The target is large ribosomal subunit protein eL14, or possibly one domain of it.

Target sequence: MSAMEVGRVCVKLKGREAGRRCVIVDIIDRNYVLVTGPEDLTGVRRRRVNMSHLEPLDEKIDIERNATDEEVKAALTA

Starting nanobody, numbered sequentially rather than by an antibody scheme: QVQLQESGGGLVQPGGSLRLSCAASGTLDSGYTHGWYRQAPGKERELVASIGAYDLTTYAESVEGRFTISRDNVKNTLYLQMNSLKPEDTAMYYCRDWGSNSWGQGTQVTVSS

Backbone model:
Amino acid sequence: MSAMEVGRVCVKLKGREAGRRCVIVDIIDRNYVLVTGPEDLTGVRRRRVNMSHLEPLDEKIDIERNATDEEVKAALTA
Amino acid sequence: QVQLQESGGGLVQPGGSLRLSCAASGTLDSGYTHGWYRQAPGKERELVASIGAYDLTTYAESVEGRFTISRDNVKNTLYLQMNSLKPEDTAMYYCRDWGSNSWGQGTQVTVSS
């Protein structure tokens, strides 16, 4: 089972972006994380998301907390 | 509502290969994530491989280097190429479309020792 942590690749389960990939870039509290696709790569906007609306995948990318969308895109496409 | 049907499972010797197919009744949108899960008797279902936008893929550590996920958006079919099969790969294999939150009925893979 994959942990909810900075760099974790996830799939959104709810909303109009359901089924699209995103990456956790910050842990806000026990219920919420900040994610980005980024939008121009996966269609997921940078925003706060409830952890229960995410499914973590086995992949984690190496980024620092609050990485920019460009840093996340570079790490996903390297 | 997308309907999914797996095929290609069977009995194979250790070291052998199988290719699983997952046919979709509608369009598999390439911007969405699709994947393969497996479940052995008495175990929890686990994600084996996934493919998402721009064909970005993920693999469980236990299958990396041996399995390859792909999809054909013209045929609306998801594939799992399984090489170097081991007895521990024995399981029911399911495909999933996260976009419609749809699952197939599964195809059995049995790797005999």
């Amino acid at each position: 089972m994959s942990a909810m942590e900075v760099g974790r690749v996830c799939v959104k389960l709810k909303g109009r972006e359901a089924g699209r990939r995103c990456v956790i870039v910050d842990i806000i509290d026990r219920n919420y994380v900040l994610v980005t696709g980024p939008e121009d790569l996966t269609g997921v906007r940078r925003r706060r998301v409830n952890m229960s609306h995410l499914e973590p995948l086995d992949e984690k990318i190496d980024i620092e907390r609050n990485a920019t969308d460009e840093e996340v895109k570079a790490a996903l496409t390297a | 509502q997308v309907q999914l049907q797996e095929s290609g499972g069977g009995l194979v010797q250790p070291g052998g290969s199988l290719r699983l197919s997952c046919a979709a009744s509608g369009t598999l949108d390439s911007g969405y994530t699709h994947g393969w899960y497996r479940q052995a008797p008495g175990k929890e279902r686990e994600l084996v491989a996934s493919i998402g936008a721009y064909d970005l893929t993920t693999y469980a550590e236990s299958v990396e280097g041996r399995f390859t996920i792909s999809r054909d958006n013209v045929k609306n079919t998801l594939y799992l190429q399984m090489n170097s099969l081991k007895p521990e790969d024995t399981a029911m294999y399911y495909c999933r479309d996260w976009g419609s939150n749809s699952w197939g009925q599964g195809t059995q893979v049995t790797v005999s020792s």

All structures and binding outcomes here were predicted by computer, and none was measured in an experiment.

## Step 1: Tyr54 to Asn

Mutating the binder's Tyr54 to Asn, in CDR2, reduced predicted binding relative to the starting design. The tyrosine had rested against the target's Leu41, and the variant could not be placed reliably on the target. A small polar amide was probably a poor partner for the nonpolar leucine. The starting design remained the current lead.

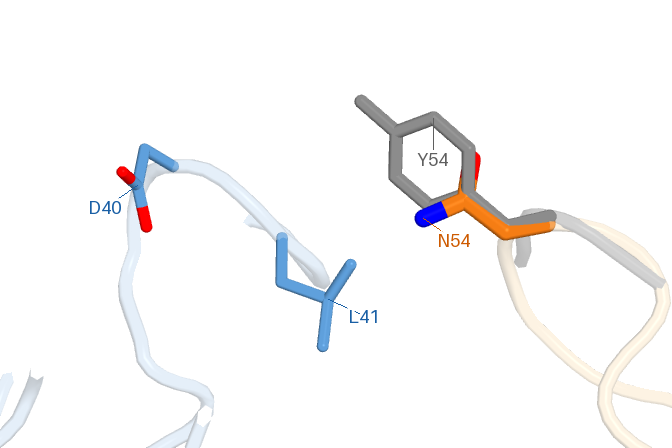
Tyr54 to Asn, laid onto the earlier pose near target Asp40 and Leu41, with the old side chain gray, the new one orange and target residues blue. These views use one predicted model apiece and draw its polar contacts as dashes; the discussion ignores those that don't recur across predictions.

## Step 2: Gly52 to Leu

With Gly52 to Leu, also in CDR2, the modelled interface deteriorated. The glycine had only grazed the target's Arg21, and the variant had no dependable pose. Leucine may have crowded that arginine or restricted a backbone that needed glycine's flexibility. The mutation was dropped.

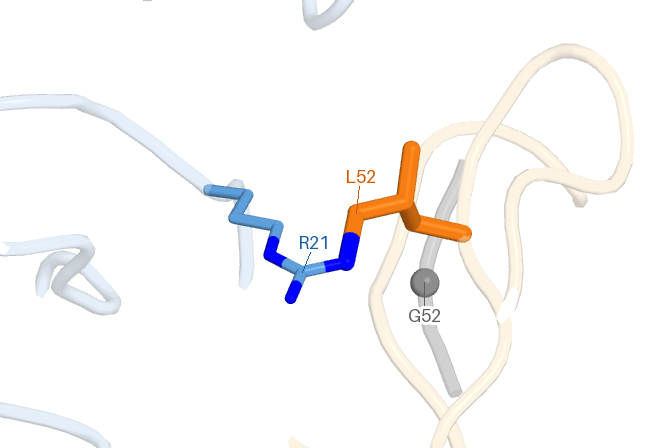
Gly52 to Leu beside target Arg21.

## Step 3: Thr33 to Val and Leu56 to Lys

Thr33 to Val in CDR1, together with Leu56 to Lys in CDR2, gave weaker predicted binding. The binder's Thr33 had packed on target Val11 and hydrogen bonded to the backbone of target Gly19 through both its main chain and its side chain. Its Leu56 had lain against target Leu41, with a backbone hydrogen bond to target Arg21.

No trustworthy pose emerged. Valine removed a hydroxyl and lysine brought positive charge toward an arginine, so either could have been responsible. Neither was kept.

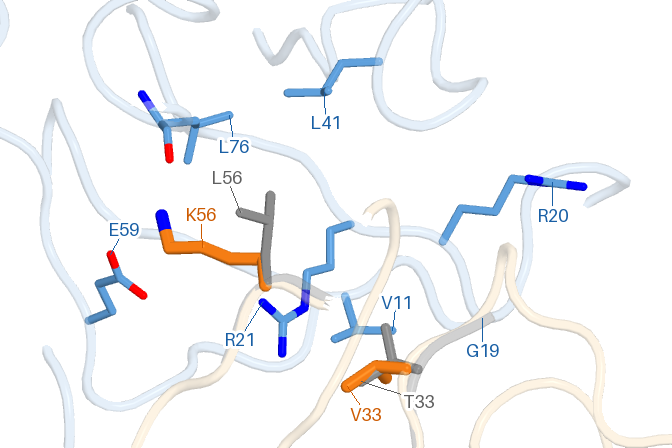
Thr33 to Val and Leu56 to Lys, laid onto the earlier pose near target Val11, Gly19, Arg21 and Leu41.

## Step 4: Thr33 to Ile and Thr58 to Ala

Pairing Thr33 to Ile with Thr58 to Ala in CDR2 reduced predicted binding. Isoleucine put a purely nonpolar side chain by the target's Gly19 backbone, while alanine shortened a residue that had packed on the target's Glu59. The variant's placement was uncertain and the two effects could not be separated. The current lead stood.

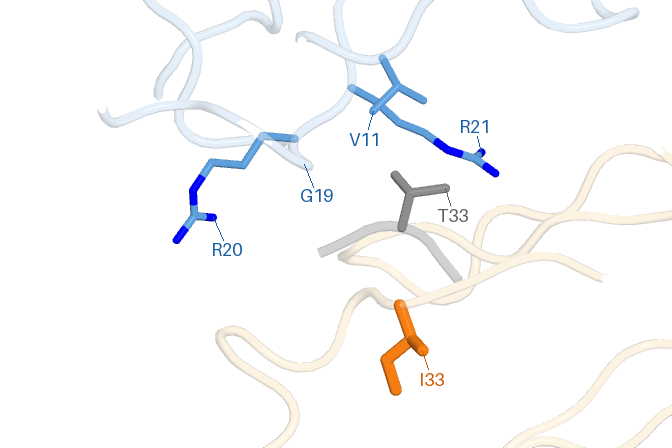
Thr33 to Ile, laid onto the earlier pose among target Val11, Gly19, Arg20 and Arg21.

## Step 5: Arg96 to Gln and Gly99 to Ala

The CDR3 mutations Arg96 to Gln and Gly99 to Ala made the modelled interface deteriorate. The binder's Arg96 had formed a salt bridge with target Glu55, and its Gly99 had just reached target Ala18 and Gly19. Neutral glutamine cannot supply that charge pairing, which may explain the lack of a reliable pose, although the added methyl at position 99 could also have contributed. Both were discarded.

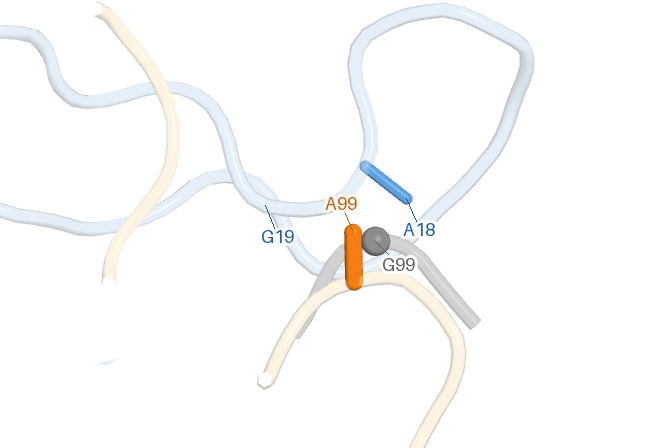
Gly99 to Ala beside target Ala18 and Gly19.

## Step 6: Tyr32 to Lys and Tyr54 to Pro

Combining Tyr32 to Lys in CDR1 with Tyr54 to Pro improved predicted binding. Like the tyrosine before it, Lys32 packed on the target's Gly19 and Arg20, but it also lay against target Ala18 and hydrogen bonded to its backbone. The binder's Gly31 gained a backbone hydrogen bond to target Arg20.

Pro54 kept the contact with target Leu41. Set beside the asparagine of step 1, this suggested that position 54 needed a nonpolar surface, though not necessarily an aromatic one. The gain could not be assigned to either mutation, and both entered the current lead.

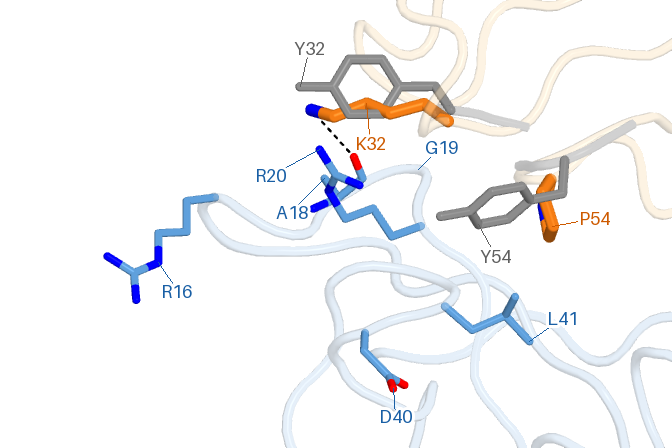
Tyr32 to Lys and Tyr54 to Pro, with target Ala18, Gly19, Arg20 and Leu41.

## Step 7: Thr57 to Tyr and Trp98 to Leu

Predicted binding was weaker with Thr57 to Tyr in CDR2 and Trp98 to Leu in CDR3. The binder's Trp98 had packed on target Val11 and Glu55 and hydrogen bonded to the glutamate. Leucine, smaller and lacking the indole NH, retained only the valine contact.

Position 57 stayed at the fringe of target Arg21 and Glu59, while the binder's Thr58 gained packing on target Asp58 and a hydrogen bond to target Glu59. The lost Glu55 contacts plausibly outweighed these additions, and the pair was set aside.

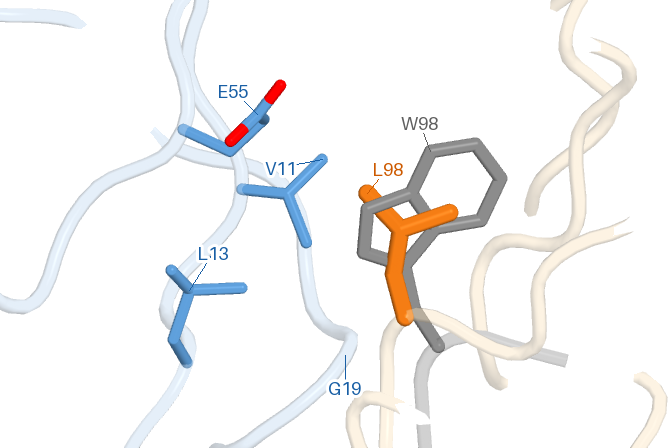
Trp98 to Leu, with target Val11, Leu13, Gly19 and Glu55.

## Step 8: Gly52 to Tyr and Trp98 to Tyr

Gly52 to Tyr with Trp98 to Tyr reduced predicted binding. No convincing pose was found. Tyrosine at position 98 is aromatic and can donate a hydrogen bond, but its geometry may not have suited target Val11 and Glu55. It was not fairly tested, however, because a bulky residue at position 52, next to target Arg21, had already been unfavorable alone. The current lead was unchanged.

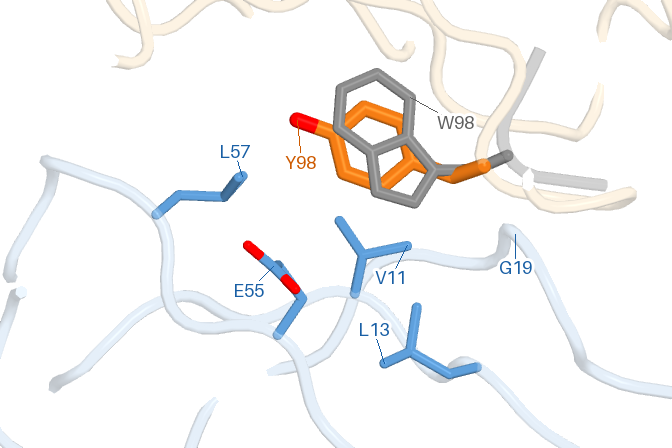
Trp98 to Tyr, with target Val11, Leu13, Glu55 and Leu57.

## Step 9: Ile51 to Val and Tyr59 to Ser

After the CDR2 mutations Ile51 to Val and Tyr59 to Ser, the modelled interface improved. Before and after, binder position 51 only brushed target Arg21, and binder position 59 only brushed target Asp58. The backbone hydrogen bond from the binder's Gly31 to target Arg20 even disappeared, so the contacts did not explain the gain. Both mutations were carried into the current lead.

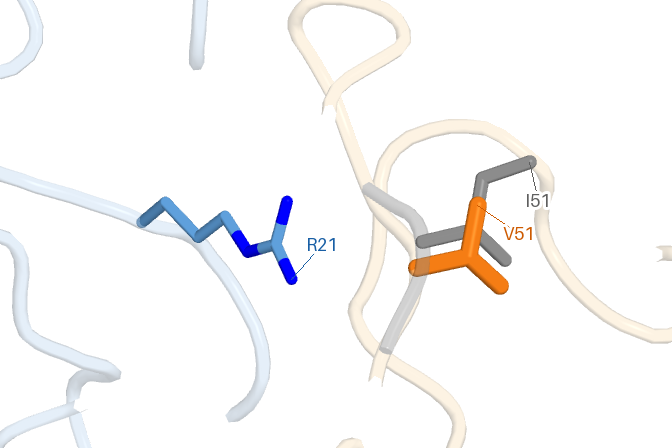
Ile51 to Val near target Arg21.

## Step 10: Arg96 to His and Gly99 to Tyr

Predicted binding was much weaker with Arg96 to His and Gly99 to Tyr. Histidine is shorter than arginine and mostly neutral, making it an unlikely replacement in the salt bridge to target Glu55. Tyrosine added a large ring where glycine had sat near target Ala18 and Gly19. Either could account for the absence of a reliable pose, and neither was retained.

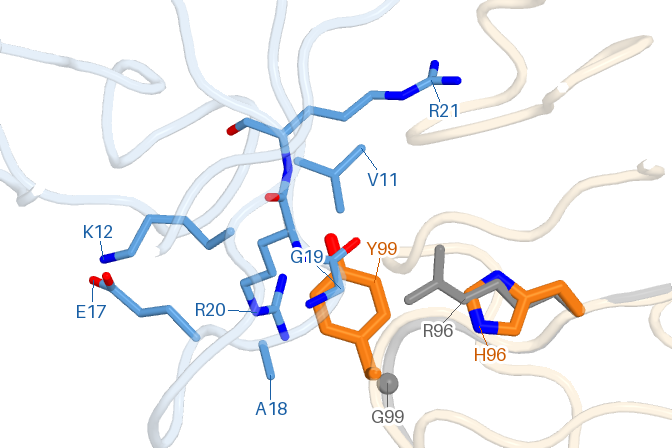
Arg96 to His and Gly99 to Tyr, laid onto the earlier pose near target Val11, Ala18, Gly19 and Arg20.

## Step 11: Arg96 to Leu

On its own, Arg96 to Leu sharply reduced predicted binding. Leucine offered no charge to the target's Glu55, and the binder could no longer be positioned with any certainty. This isolated the importance of the arginine and suggested that losing its salt bridge had also mattered in steps 5 and 10. Arg96 stayed.

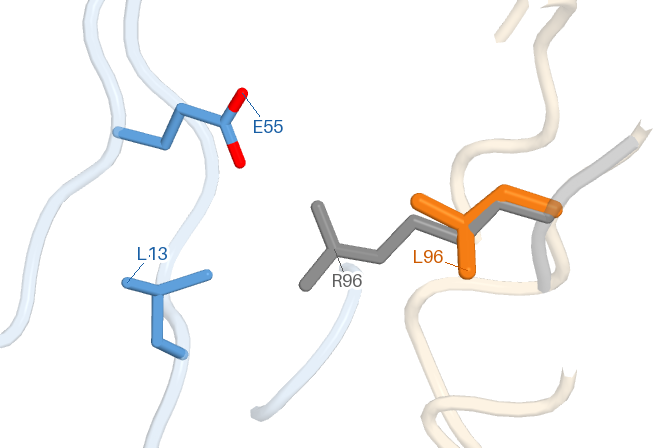
Arg96 to Leu, with target Leu13 and Glu55.

## Step 12: Thr33 to Leu and Leu56 to Gln

With Thr33 to Leu and Leu56 to Gln, the modelled interface deteriorated greatly. The binder shifted on the target. Its Leu33 kept the main-chain hydrogen bond to target Gly19, but lost the side-chain bond and packed on target Arg21 instead of Val11. Its Gln56 hydrogen bonded to the backbone of target Leu76, and the backbone bond from position 56 to target Arg21 was gone.

The target's Glu55 also lost a hydrogen bond from the binder's framework Tyr37 and packing from its Trp98. The damage thus seemed to extend well beyond the mutated positions, and the variant was dropped.

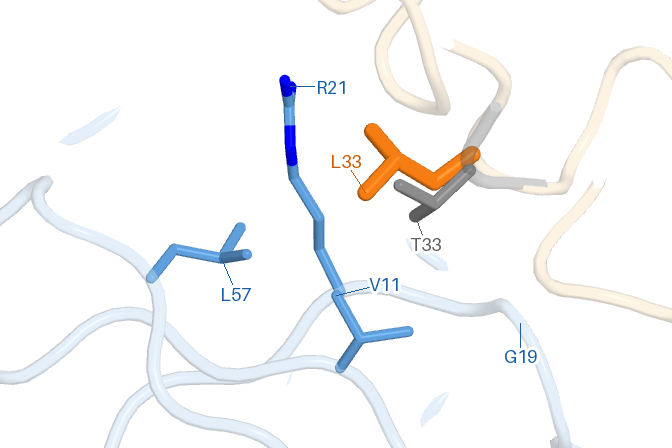
Thr33 to Leu among target Val11, Gly19, Arg21 and Leu57.

## Step 13: Thr33 to Glu

The single mutation Thr33 to Glu made predicted binding much stronger. Glutamate preserved the packing on target Val11 and the main-chain hydrogen bond to target Gly19. It gave up threonine's side-chain bond to Gly19 and formed a salt bridge with target Arg21.

Elsewhere in the binder, Gly31 regained its backbone bond to target Arg20 and Leu56 packed on target Arg21 and Leu76, while Ser50 lost its hydrogen bond to Arg21. Charge pairing probably drove the gain, since the valine, isoleucine and leucine tried here could offer none. This variant became the current lead.

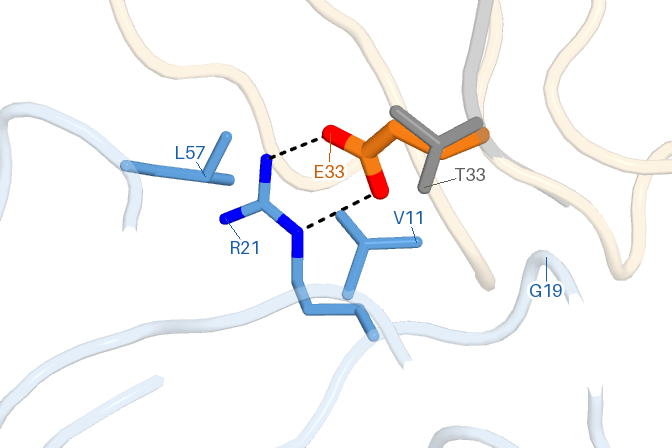
Thr33 to Glu among target Val11, Gly19, Arg21 and Leu57.

## Step 14: Lys32 to Arg and Ser50 to Arg

Lys32 to Arg, together with Ser50 to Arg in CDR2, reduced predicted binding. The binder's Arg32 kept the lysine's contacts and added a hydrogen bond to the backbone of target Arg16, but brought its charge close to target Arg20. Where Ser50 had been marginal, Arg50 packed on target Leu57 and formed a salt bridge with target Glu59, yet also sat close to target Arg21.

The binder's Glu33 gained packing on that arginine, but its Thr58 lost contacts with target Arg21 and Leu57, and its Tyr37 lost the bond to target Glu55. Repulsion and these losses probably outweighed the additions. Neither mutation was kept.

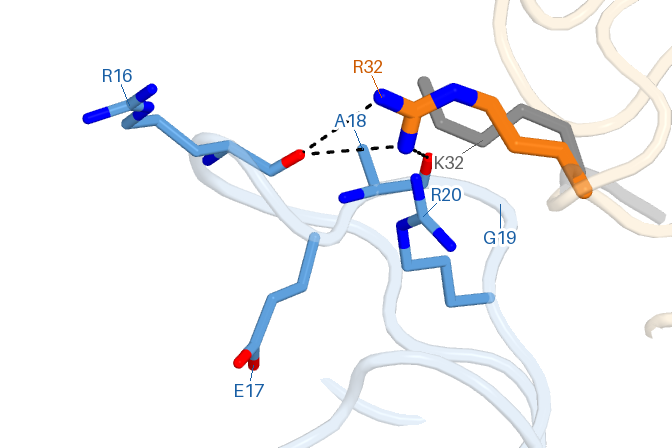
Lys32 to Arg beside target Arg16, Ala18, Gly19 and Arg20.

## Step 15: Gly31 to Ser and Glu33 to Phe

The CDR1 mutations Gly31 to Ser and Glu33 to Phe led to far weaker predicted binding. The variant had no credible pose. Phenylalanine removed the charge that had paired with target Arg21 and added bulk near target Val11, a likely cause. Serine may also have disturbed the backbone that bonded to target Arg20. The current lead was retained.

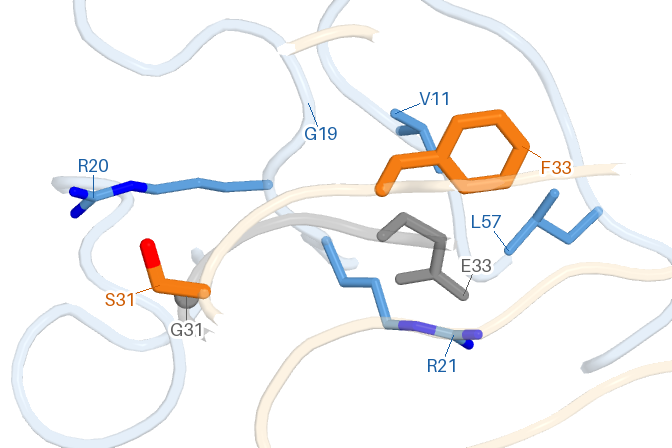
Gly31 to Ser and Glu33 to Phe, with target Val11, Gly19, Arg20 and Arg21.

## Step 16: Gly31 to Leu and Arg96 to Tyr

When Gly31 to Leu was combined with Arg96 to Tyr, the modelled interface deteriorated severely. The binder's placement was again unresolved. Losing the salt bridge to target Glu55 could have sufficed, as step 11 suggested, so little was learned about leucine beside target Arg20. Both were discarded.

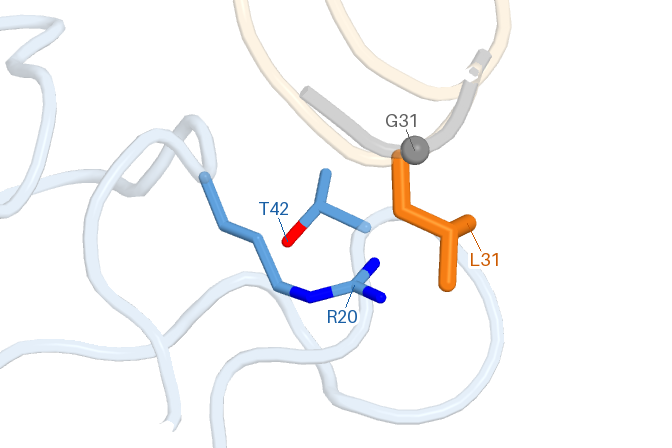
Gly31 to Leu, laid onto the earlier pose near target Arg20 and Thr42.

## Step 17: Gly52 to Ala and Arg96 to Gly

Gly52 to Ala with Arg96 to Gly greatly reduced predicted binding. Glycine left no side chain to reach target Glu55, and no dependable pose remained. This obscured whether a methyl group could fit at binder position 52, next to target Arg21. The pair was not adopted.

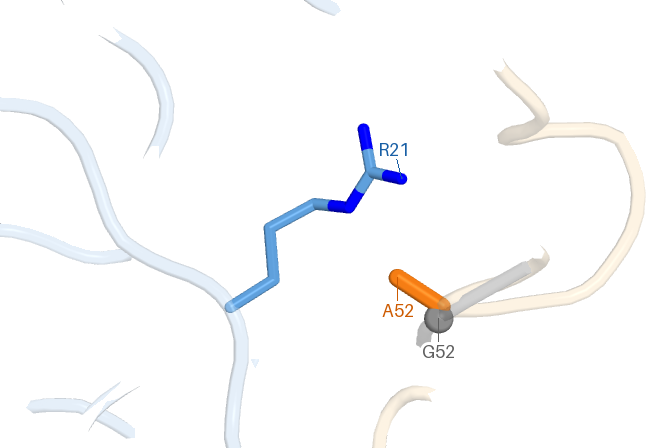
Gly52 to Ala, laid onto the earlier pose near target Arg21.

## The final design and what the target favors

The best design came from step 13 and carried Tyr32 to Lys, Thr33 to Glu, Ile51 to Val, Tyr54 to Pro and Tyr59 to Ser. Its interface was modelled with confidence, and its predicted binding was far stronger than the starting design's.

Final sequence: QVQLQESGGGLVQPGGSLRLSCAASGTLDSGKEHGWYRQAPGKERELVASVGAPDLTTSAESVEGRFTISRDNVKNTLYLQMNSLKPEDTAMYYCRDWGSNSWGQGTQVTVSS

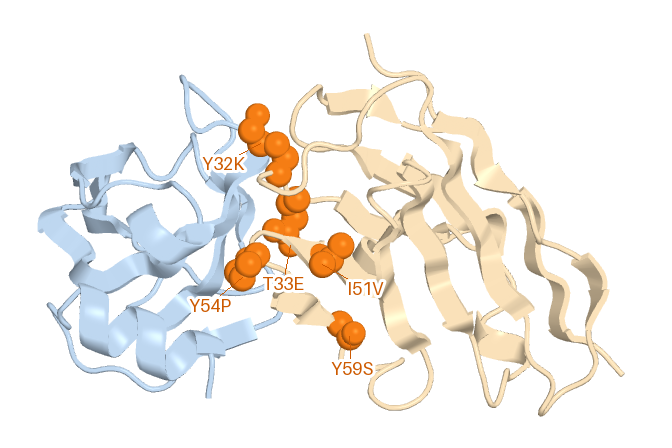
The whole final complex, with the target pale blue, the binder pale orange and side chains that differ from the start as orange spheres.

The predictions favored complementary charges at two sites: glutamate at binder position 33 against target Arg21, and arginine at position 96 against target Glu55. Single mutations supported both choices. Around target Glu55, the binder's Tyr37 and Trp98 supplied hydrogen bonds, with the large indole also covering target Val11.

In CDR1, the favored arrangement had Gly31, Lys32 and the Glu33 main chain hydrogen bonding along target Ala18 to Arg20. In CDR2, it had nonpolar residues at positions 54 and 56, against target Leu41 and Leu76 respectively, with Leu56 also engaging target Arg21. The binder's small, polar Thr58 bonded to target Arg21 and Glu59, and the backbone of its framework Glu61 bonded to target Asp58.

The predictions argued against replacing the binder's Arg96 with a neutral residue, putting bulk at position 52, or placing a small polar residue at position 54. With less certainty, because the mutations came in pairs, they also disfavored nonpolar side chains at position 33, replacements for Gly31, Leu56, Trp98 or Gly99, and positive charge crowded against the target's Arg20 and Arg21.